Shaping a nanobody against plethodontid modulating factor

An isoleucine stands on a helix of the target, plethodontid modulating factor, a protein from plethodontine salamanders. Beside it lie more greasy side chains, a pair of strand phenylalanines and several acidic residues. The binder is a 122-residue nanobody.

Target sequence: MRSTALLIVLVALFSTGEALRCYELDGTIVECEPGNDDICMYFNDGAEEFRRCGMRGECEDIDAIMKTDSTTFQCCSDDLCNA

Starting binder: QVQLVESGGGSVQPGGSLRLSCVVSGYTISGLRFGWFRQVPGKGLEWVSGINGANGNTYYADSVKGRFTISQDNAKNTVYLQMNSLKPEDTAMYYCAALRIHYELHDMTLYWGKGTQVTVSS

A model of the two together, with the target as the first chain:
Amino acid sequence: MRSTALLIVLVALFSTGEALRCYELDGTIVECEPGNDDICMYFNDGAEEFRRCGMRGECEDIDAIMKTDSTTFQCCSDDLCNA
Amino acid sequence: QVQLVESGGGSVQPGGSLRLSCVVSGYTISGLRFGWFRQVPGKGLEWVSGINGANGNTYYADSVKGRFTISQDNAKNTVYLQMNSLKPEDTAMYYCAALRIHYELHDMTLYWGKGTQVTVSS
């Protein structure tokens, strides 16, 4: 029991500080879930604005489709970078 | 739910023409933004052309400007890429991609076709 609990705690400690945090639309801060935690996104097309977590490959592809429009689309990989 | 099916690829000689089609099901193309991309094996994906399905605005990479024309037919729910004056450098797998923006859900979804091969060689 105690040895199993110690191993669980050690695994958790080795994982600390790895989760990317991003803003969401309403300014709420979320910790990105595994599989959706490479980058933070920002979108604004003049009519609507939102923010979320995302993956780098998704970001690159969306950026390519968006970059010739008046839409602002940005990705960044630093903690809380999509303010 | 949203599906993209490309067709129209094939083999042509330099200087030839092909027209690619991207048939969309599950959503109207007037609500989507489109890109054509291409990939040579062992290289990264290259953006070729785009069209905004809502307003019909079109965009081209410098490498294809003046030779390729993207267009849409809303009645057939289809996006086209007319490729003229083809060069060996245009040989690649061509993919259609569509971006749907979910304003009420604060999200966006990118959909991909499976690709169609274009080969330009003597």
């Amino acid at each position: 029991m105690r040895s199993t609990a110690l191993l669980i705690v050690l695994v958790a400690l080795f994982s600390t500080g790895e989760a990317l945090r991003c803003y969401e639309l309403d300014g709420t801060i979320v910790e990105c879930e595994p599989g959706n935690d490479d980058i933070c996104m920002y979108f604004n097309d003049g009519a609507e604005e939102f923010r979320r977590c995302g993956m780098r490959g998704e970001c690159e592809d969306i950026d390519a489709i968006m970059k010739t429009d008046s839409t602002t689309f940005q990705c960044c990989s630093d903690d809380l970078c999509n303010a | 739910q949203v599906q993209l099916v490309e067709s129209g690829g094939g083999s042509v000689q330099p200087g030839g023409s092909l027209r690619l089609s991207c048939v969309v099901s599950g959503y109207t193309i007037s609500g989507l933004r489109f890109g054509w991309f291409r990939q040579v094996p062992g290289k990264g994906l290259e953006w070729v052309s785009g069209i905004n399905g809502a307003n019909g605005n079109t965009y081209y990479a410098d490498s294809v400007k003046g030779r390729f024309t993207i267009s849409q037919d809303n009645a057939k729910n289809t996006v086209y890429l007319q490729m003229n004056s083809l060069k060996p450098e245009d040989t690649a797998m061509y993919y259609c991609a569509a971006l749907r923006i979910h304003y009420e859900l604060h999200d966006m979804t990118l959909y991909w076709g499976k690709g169609t091969q274009v080969t330009v060689s003597s």

Numbering runs sequentially along each chain, without an antibody scheme. Structures and binding effects here are all model predictions, and experiments might show otherwise.

At the start, the nanobody's framework and its third binding loop, CDR3, meet the target helix around that isoleucine, Ile65. CDR3 also reaches target Phe43, Phe50 and Arg52. Each variant changes the binder and is compared with the working design, the best so far. Only changes that improve on it are carried forward.

1. Q: Binder Tyr59, in CDR2, rests on target Thr68. Is Tyr59→Lys predicted to be tolerated without loss of affinity? A: Yes, and predicted affinity even improves. Lysine lies against target Lys67 as well as Thr68, while binder Arg33 trades packing on target Met66 for Ile65 and Asp69. A flexible, positive side chain may suit this loop of an acidic target, though it forms no salt bridge. Lys59 joins the working design.

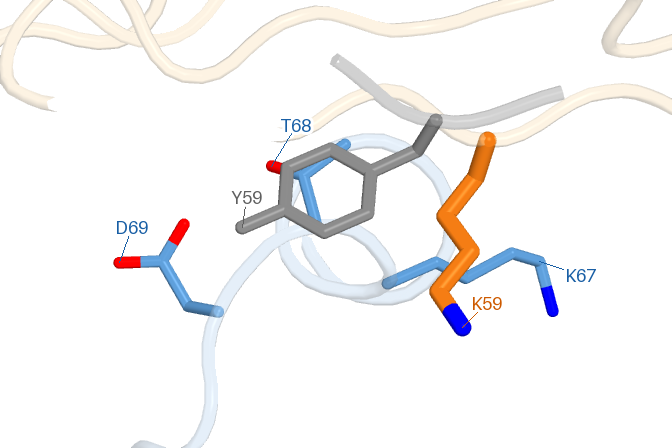
Tyr59→Lys near target Lys67, Thr68 and Asp69, with the old side chain gray, the new one orange and target residues blue. Dashes in these pictures mark polar contacts in a single prediction; the text follows the consensus of the predictions, so the two can differ.

2. Q: Binder Ala97, at the base of CDR3, grazes target Ile65. What would you expect from Ala97→Ser? A: Expect roughly unchanged binding. Serine makes the same glancing contact, so a small side chain seems to fit with or without a hydroxyl. Alanine stays.

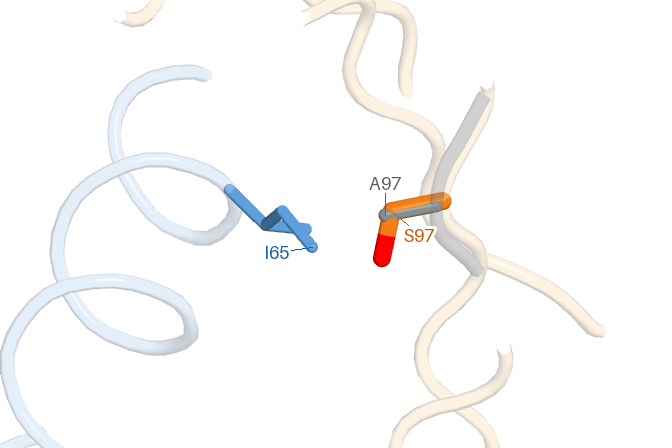
Ala97→Ser beside target Ile65.

3. Q: Binder Gly35, in CDR1, only brushes target Ile65. Is the Gly35→Tyr variant predicted to bind worse than the working design? A: Yes, far worse. No reliable bound arrangement emerges. Glycine has no side chain, and the space it leaves probably cannot hold a ring once the target helix is in place.

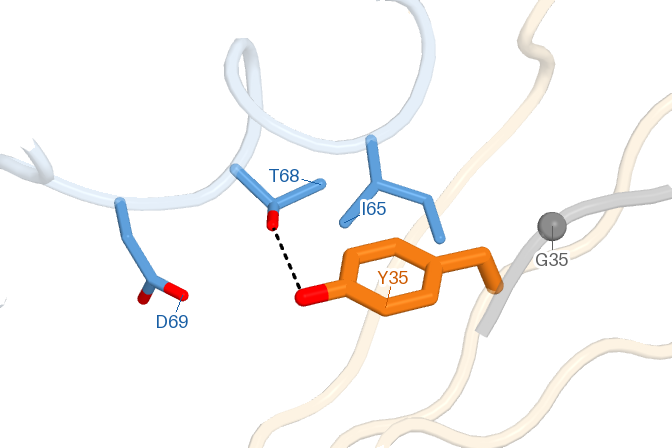
Gly35→Tyr with target Ile65, Thr68 and Asp69.

4. Q: In CDR3, binder Tyr103 hydrogen-bonds to target Asp45 and lies against it and Glu48, while binder Asp107 forms a salt bridge with target Arg52. Are Tyr103→Arg and Asp107→Ser tolerated together? A: No, much predicted affinity is lost. Arg103 pairs with Asp45 and still touches Glu48, but Ser107 merely skims target Phe50. The salt bridge to Arg52 goes, as does the backbone hydrogen bond from binder Met108 to that residue. This variant alone cannot separate the two changes.

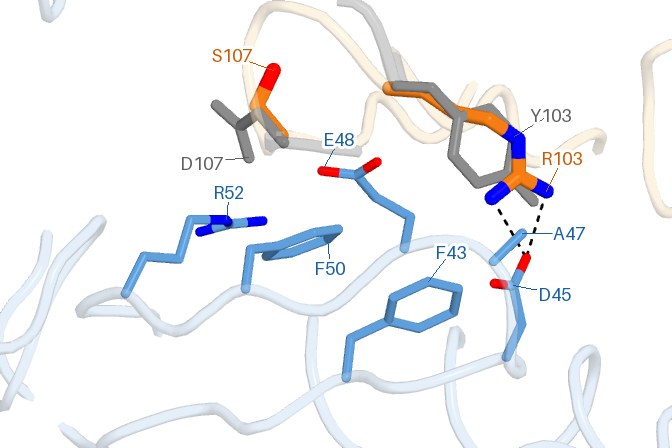
Tyr103→Arg and Asp107→Ser with target Phe43, Asp45, Ala47, Glu48, Phe50 and Arg52.

5. Q: What would you expect from Tyr103→Arg alone, replacing the ring that meets target Asp45 and Glu48? A: Expect about the same binding. Arginine exchanges the hydrogen bond to Asp45 for a salt bridge and keeps touching Glu48, apparently an even trade. That points to Asp107→Ser, and the lost grip on target Arg52, as the likely cost in variant 4. Tyrosine stays.

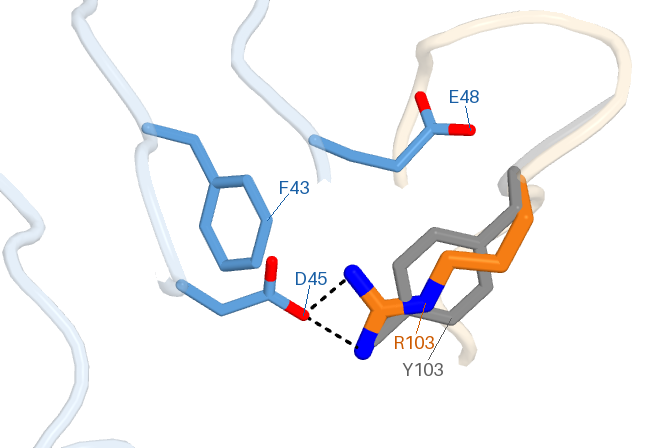
Tyr103→Arg with target Phe43, Asp45 and Glu48.

6. Q: Binder Leu99, in CDR3, nestles against target Ile62, Ile65 and Met66. Is Leu99→Gly predicted to bind worse? A: Yes, much worse, and the binder finds no dependable placement. Leucine covers the greasy face of the helix, so removing it probably leaves a hole in the middle of the interface and may loosen the loop too.

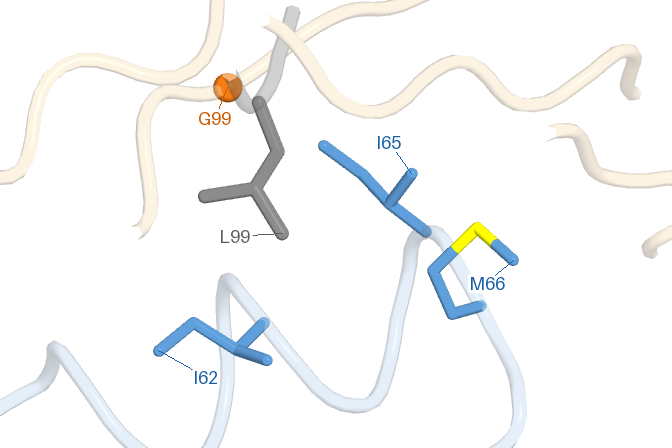
Leu99→Gly with target Ile62, Ile65 and Met66.

7. Q: Binder Asn52, in CDR2, hydrogen-bonds to target Asp69. Is Asn52→Tyr tolerated? A: No, predicted affinity falls. Tyrosine loses that bond and hardly reaches target Thr68. Binder Arg33 moves its packing from target Asp69 to Met66, and binder Met108 loses its backbone bond to target Arg52. A compact hydrogen-bond donor seems to suit this spot better than a ring.

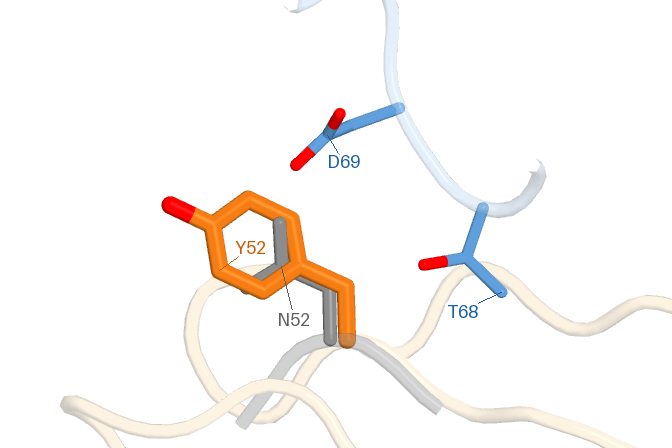
Asn52→Tyr near target Thr68 and Asp69.

8. Q: Binder Met108, in CDR3, sits against target Phe43, Phe50, Ile62 and Phe73, and its backbone bonds to target Arg52. What would you expect from Met108→Leu? A: Expect stronger binding, probably. The binder shifts on the target, and leucine settles on target Glu58 and Ile62. Binder Arg33 switches its salt bridge from target Asp69 to Asp45 and moves from Ile65 to Met66, while binder Trp47 gains a hydrogen bond to the Ile65 backbone. The benefit may come from this new pose more than from leucine's own packing. Leu108 joins the working design.

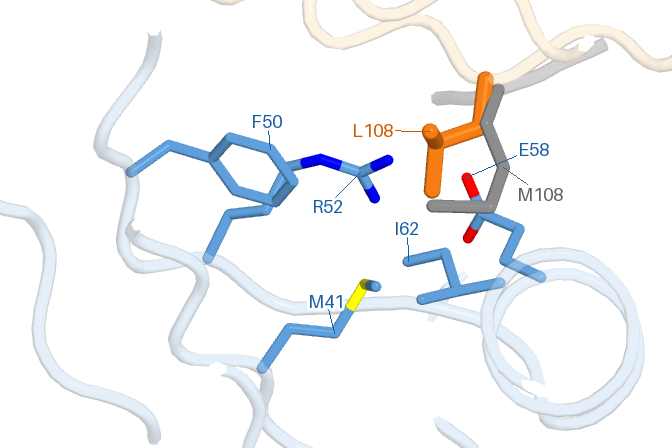
Met108→Leu with target Met41, Phe50, Arg52, Glu58 and Ile62, the old binder laid onto the new pose.

9. Q: Binder Leu108 now leans on target Glu58 and Ile62. Is Leu108→Lys predicted to bind worse? A: No, it is about equivalent. Lysine holds no lasting contact, and binder Trp47 loses its bond to target Ile65. However, binder Leu99 gains target Met66, binder Ile101 gains target Ile62, and the backbone of binder His102 bonds to target Arg52. The rest of CDR3 appears to compensate. Leucine stays.

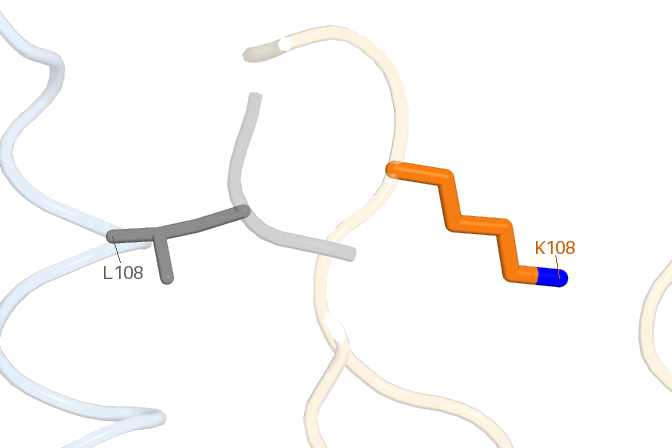
Leu108→Lys, the old binder laid onto the new pose, with no target residue close enough to draw.

10. Q: Binder Phe34 and Gly35, in CDR1, each just graze target Ile65. Are Phe34→Pro and Gly35→Asp tolerated together? A: No, predicted affinity drops steeply. Pro34 keeps no stable contact, Asp35 presses on Ile65, and the pose shifts. CDR3 picks up contacts, including a salt bridge to target Arg52, but binder Trp47, Asn52 and Asn55 lose hydrogen bonds to target Ile65 and Asp45. Proline could distort the fold, and aspartate puts charge against a greasy surface. Either may be responsible.

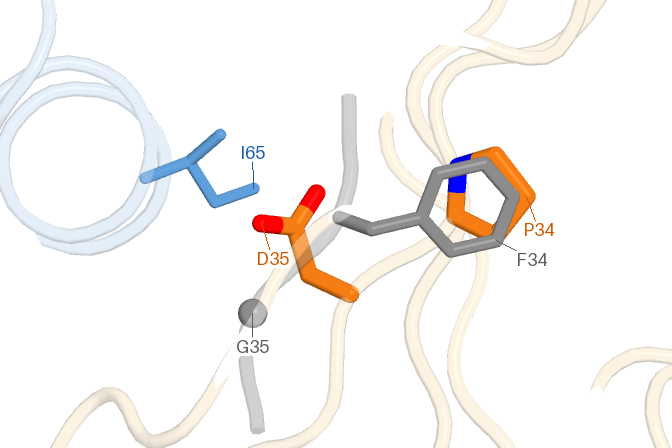
Phe34→Pro and Gly35→Asp beside target Ile65.

11. Q: In CDR3, binder Tyr103 now rests on target Phe50, and binder Leu105 has no regular partner. What would you expect from Tyr103→Arg with Leu105→Asp? A: Expect stronger binding, probably. Arg103 makes no lasting contact, and Asp105 only skims target Arg52. Binder His106 gains packing on Phe50 and a backbone bond to Arg52, although binder Asp107 comes near the like-charged target Glu58 and binder Leu99 leaves target Asp61. The loop may simply sit better. Arg103 was neutral only in the earlier pose, so neither change can take sole credit. Both join the working design.

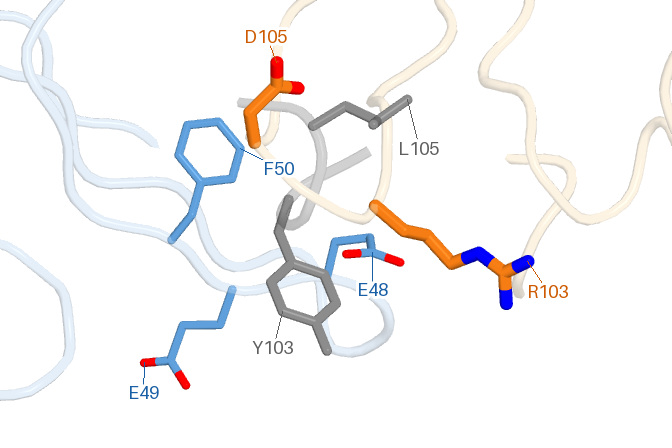
Tyr103→Arg and Leu105→Asp with target Glu48, Glu49 and Phe50.

12. Q: Binder Lys59 now hydrogen-bonds to the backbone of target Lys67, and binder Ala97 brushes target Ile65. Is the variant with Lys59→Gln and Ala97→Met predicted to bind worse? A: Yes, far worse. Gln59 lies on target Lys67 and Thr68 without the bond, Met97 pushes against Ile65, and binder Trp47 loses its bond to the Ile65 backbone. Lost hydrogen bonding, crowding at the helix or both could explain the drop.

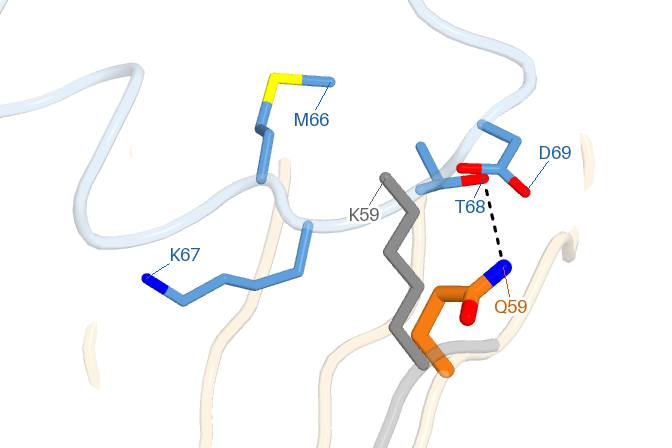
Lys59→Gln with target Met66, Lys67, Thr68 and Asp69.

13. Q: Binder Leu110, late in CDR3, covers target Asp61 and Ile65. Is Leu110→Gly tolerated? A: No, predicted affinity is lost. Glycine makes no steady contact. Binder Phe37 gains target Ala64 and binder Leu99 gains target Met66, but these apparently cannot replace leucine's cover on this side of the helix.

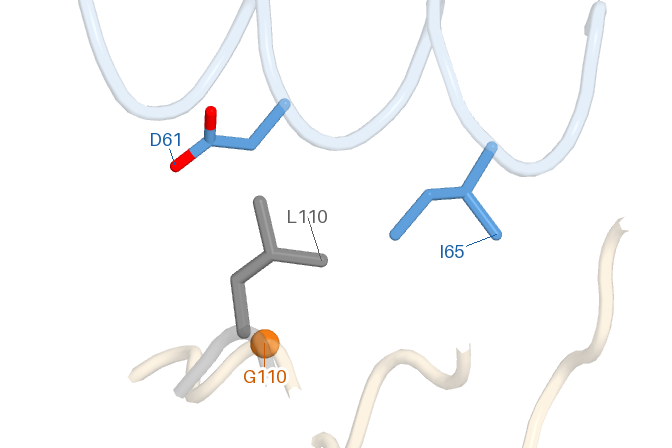
Leu110→Gly with target Asp61 and Ile65.

14. Q: Binder Asp107 sits close to target Glu58, another negative charge. What would you expect from Asp107→Gln? A: Expect roughly unchanged binding. Glutamine lightly touches target Arg52 and Glu58, and removing the charge brings no clear gain. Unlike in variant 4, the aspartate has no salt bridge to lose, which probably explains the tolerance. Aspartate stays.

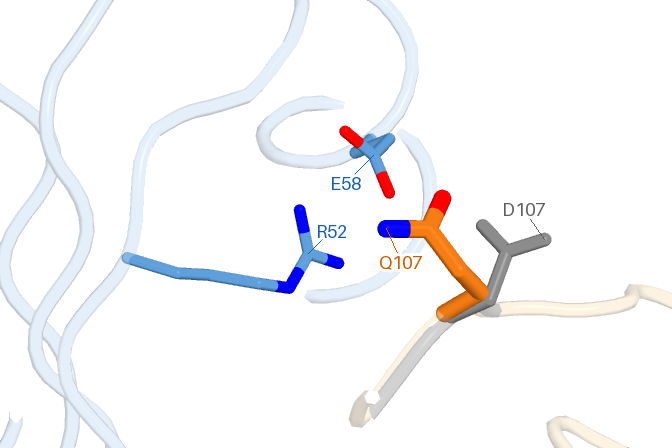
Asp107→Gln with target Arg52 and Glu58.

15. Q: Binder Leu108 still meets target Glu58 and Ile62. Is Leu108→Val predicted to bind worse? A: No, it is equivalent. The shorter valine keeps only Ile62, while binder Leu99 adds target Asp61 and Met66. As with lysine, neighbouring residues seem to make up the difference. Leucine stays.

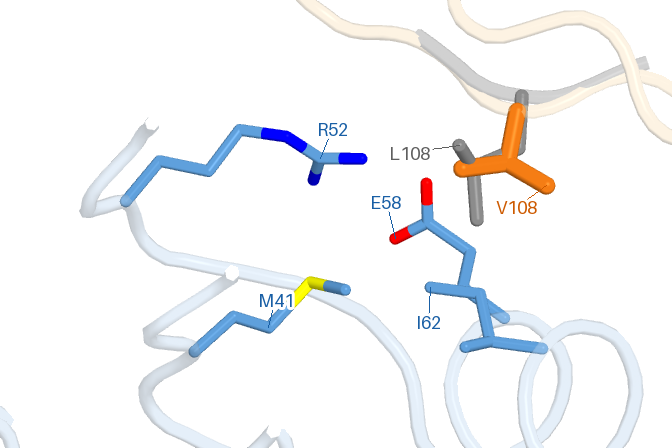
Leu108→Val with target Met41, Arg52, Glu58 and Ile62.

16. Q: Binder Arg33, in CDR1, forms a salt bridge with target Asp45 and lies along target Met66. Is Arg33→Gln tolerated? A: No, the predicted loss is large. Glutamine still touches Met66 and hydrogen-bonds to Asp45, and binder Phe37 gains target Ala64, but binder Asn55 loses its bond to the Asp45 backbone. A neutral hydrogen bond seems a poor substitute for the charge pair.

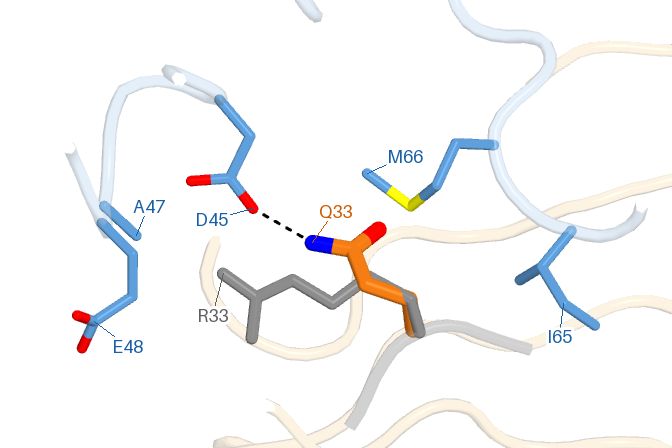
Arg33→Gln with target Asp45, Ala47, Glu48, Ile65 and Met66.

17. Q: Binder Lys59 bonds to the backbone of target Lys67, and binder Asp105 grazes target Arg52. What would you expect from Lys59→Tyr with Asp105→Glu? A: Expect much weaker binding, likely. Tyr59 rests on target Thr68 without that bond, and Glu105 still only grazes Arg52. Binder Trp47 loses its bond to target Ile65, and binder His106 leaves target Phe50, even as binder Arg103 gains Phe50 and a salt bridge to target Glu48. Variant 1 casts suspicion on tyrosine, but glutamate may contribute.

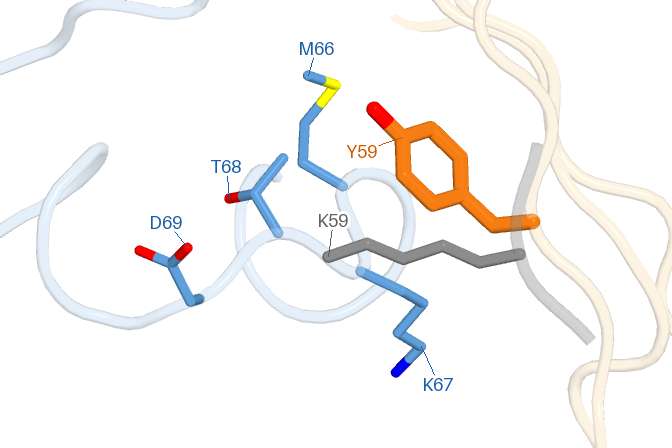
Lys59→Tyr with target Met66, Lys67, Thr68 and Asp69.

18. Q: Binder Ala54, in CDR2, brushes target Ala47, and binder Leu108 meets target Glu58 and Ile62. Is the variant with Ala54→Pro and Leu108→Trp predicted to bind worse? A: Yes, far worse. Pro54 packs against Ala47, and Trp108 spreads over target Met41, Glu58, Asp61 and Ile62. Contact increases, so it does not explain the loss. Proline might strain CDR2, or tryptophan might be too bulky.

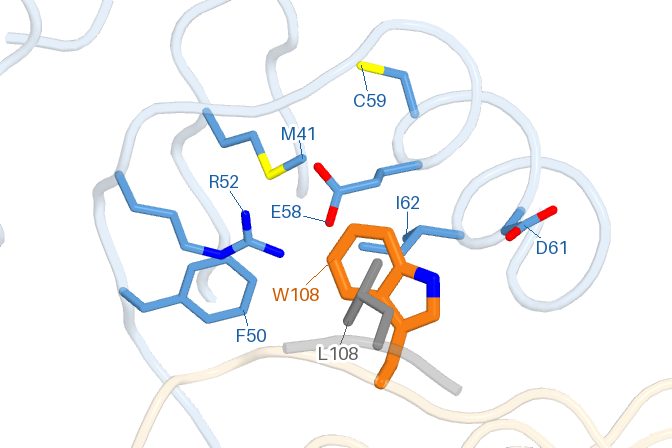
Leu108→Trp with target Met41, Phe50, Arg52, Glu58, Cys59, Asp61 and Ile62.

19. Q: Binder Gly35 scarcely touches target Ile65. Is Gly35→Leu tolerated? A: No, predicted affinity falls sharply. Leucine does reach Ile65, but binder Leu99 loses that contact, and binder Trp47 loses its hold on both Ile65 and target Lys67. Tyrosine and aspartate here also appear in much poorer variants, which suggests that the obstacle is lack of room, whatever the chemistry.

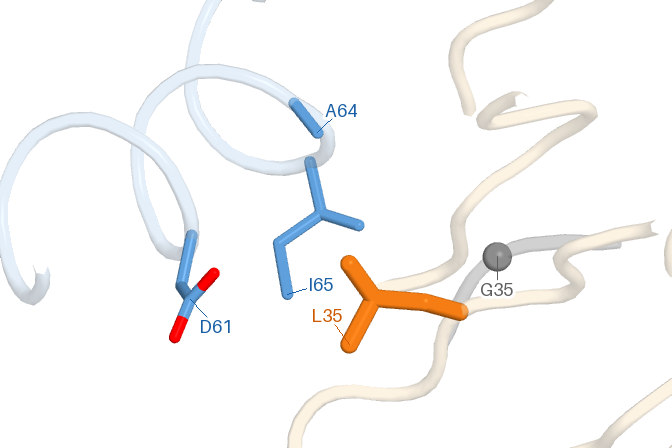
Gly35→Leu with target Asp61, Ala64 and Ile65.

The best design overall comes from variant 11 and carries Tyr59→Lys, Tyr103→Arg, Leu105→Asp and Met108→Leu. It is predicted to bind far better than the starting nanobody, with a confidently modelled interface.

Final binder: QVQLVESGGGSVQPGGSLRLSCVVSGYTISGLRFGWFRQVPGKGLEWVSGINGANGNTKYADSVKGRFTISQDNAKNTVYLQMNSLKPEDTAMYYCAALRIHREDHDLTLYWGKGTQVTVSS

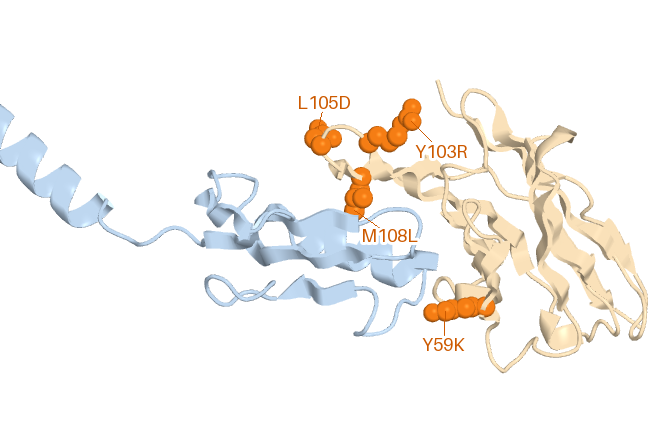
The whole final complex, with the target pale blue, the binder pale orange and side chains that differ from the start as orange spheres.

What does this target want? The predictions favor hydrophobic cover for its helix around Ile62 and Ile65, supplied by binder Leu99 and Leu110, with glycine at binder position 35 to leave room. They favor a positive charge at binder position 33 facing target Asp45, a small hydrogen-bond donor at binder position 52, and lysine at 59, which reaches the target Lys67 backbone. Binder Phe37 and Trp47 also meet the helix, and binder Ile101 and His106 cover the target's strand phenylalanines, though none of these is varied.

In CDR3, the predictions favor Arg103 and Asp105 as a pair. Position 108 does better with leucine than methionine, and in the resulting pose accepts valine or lysine. An acid at 107 seems to matter only while it pairs with target Arg52. The predictions argue against filling position 35, stripping the leucines at 99 and 110, neutralizing Arg33, or assuming that more contact means a better design.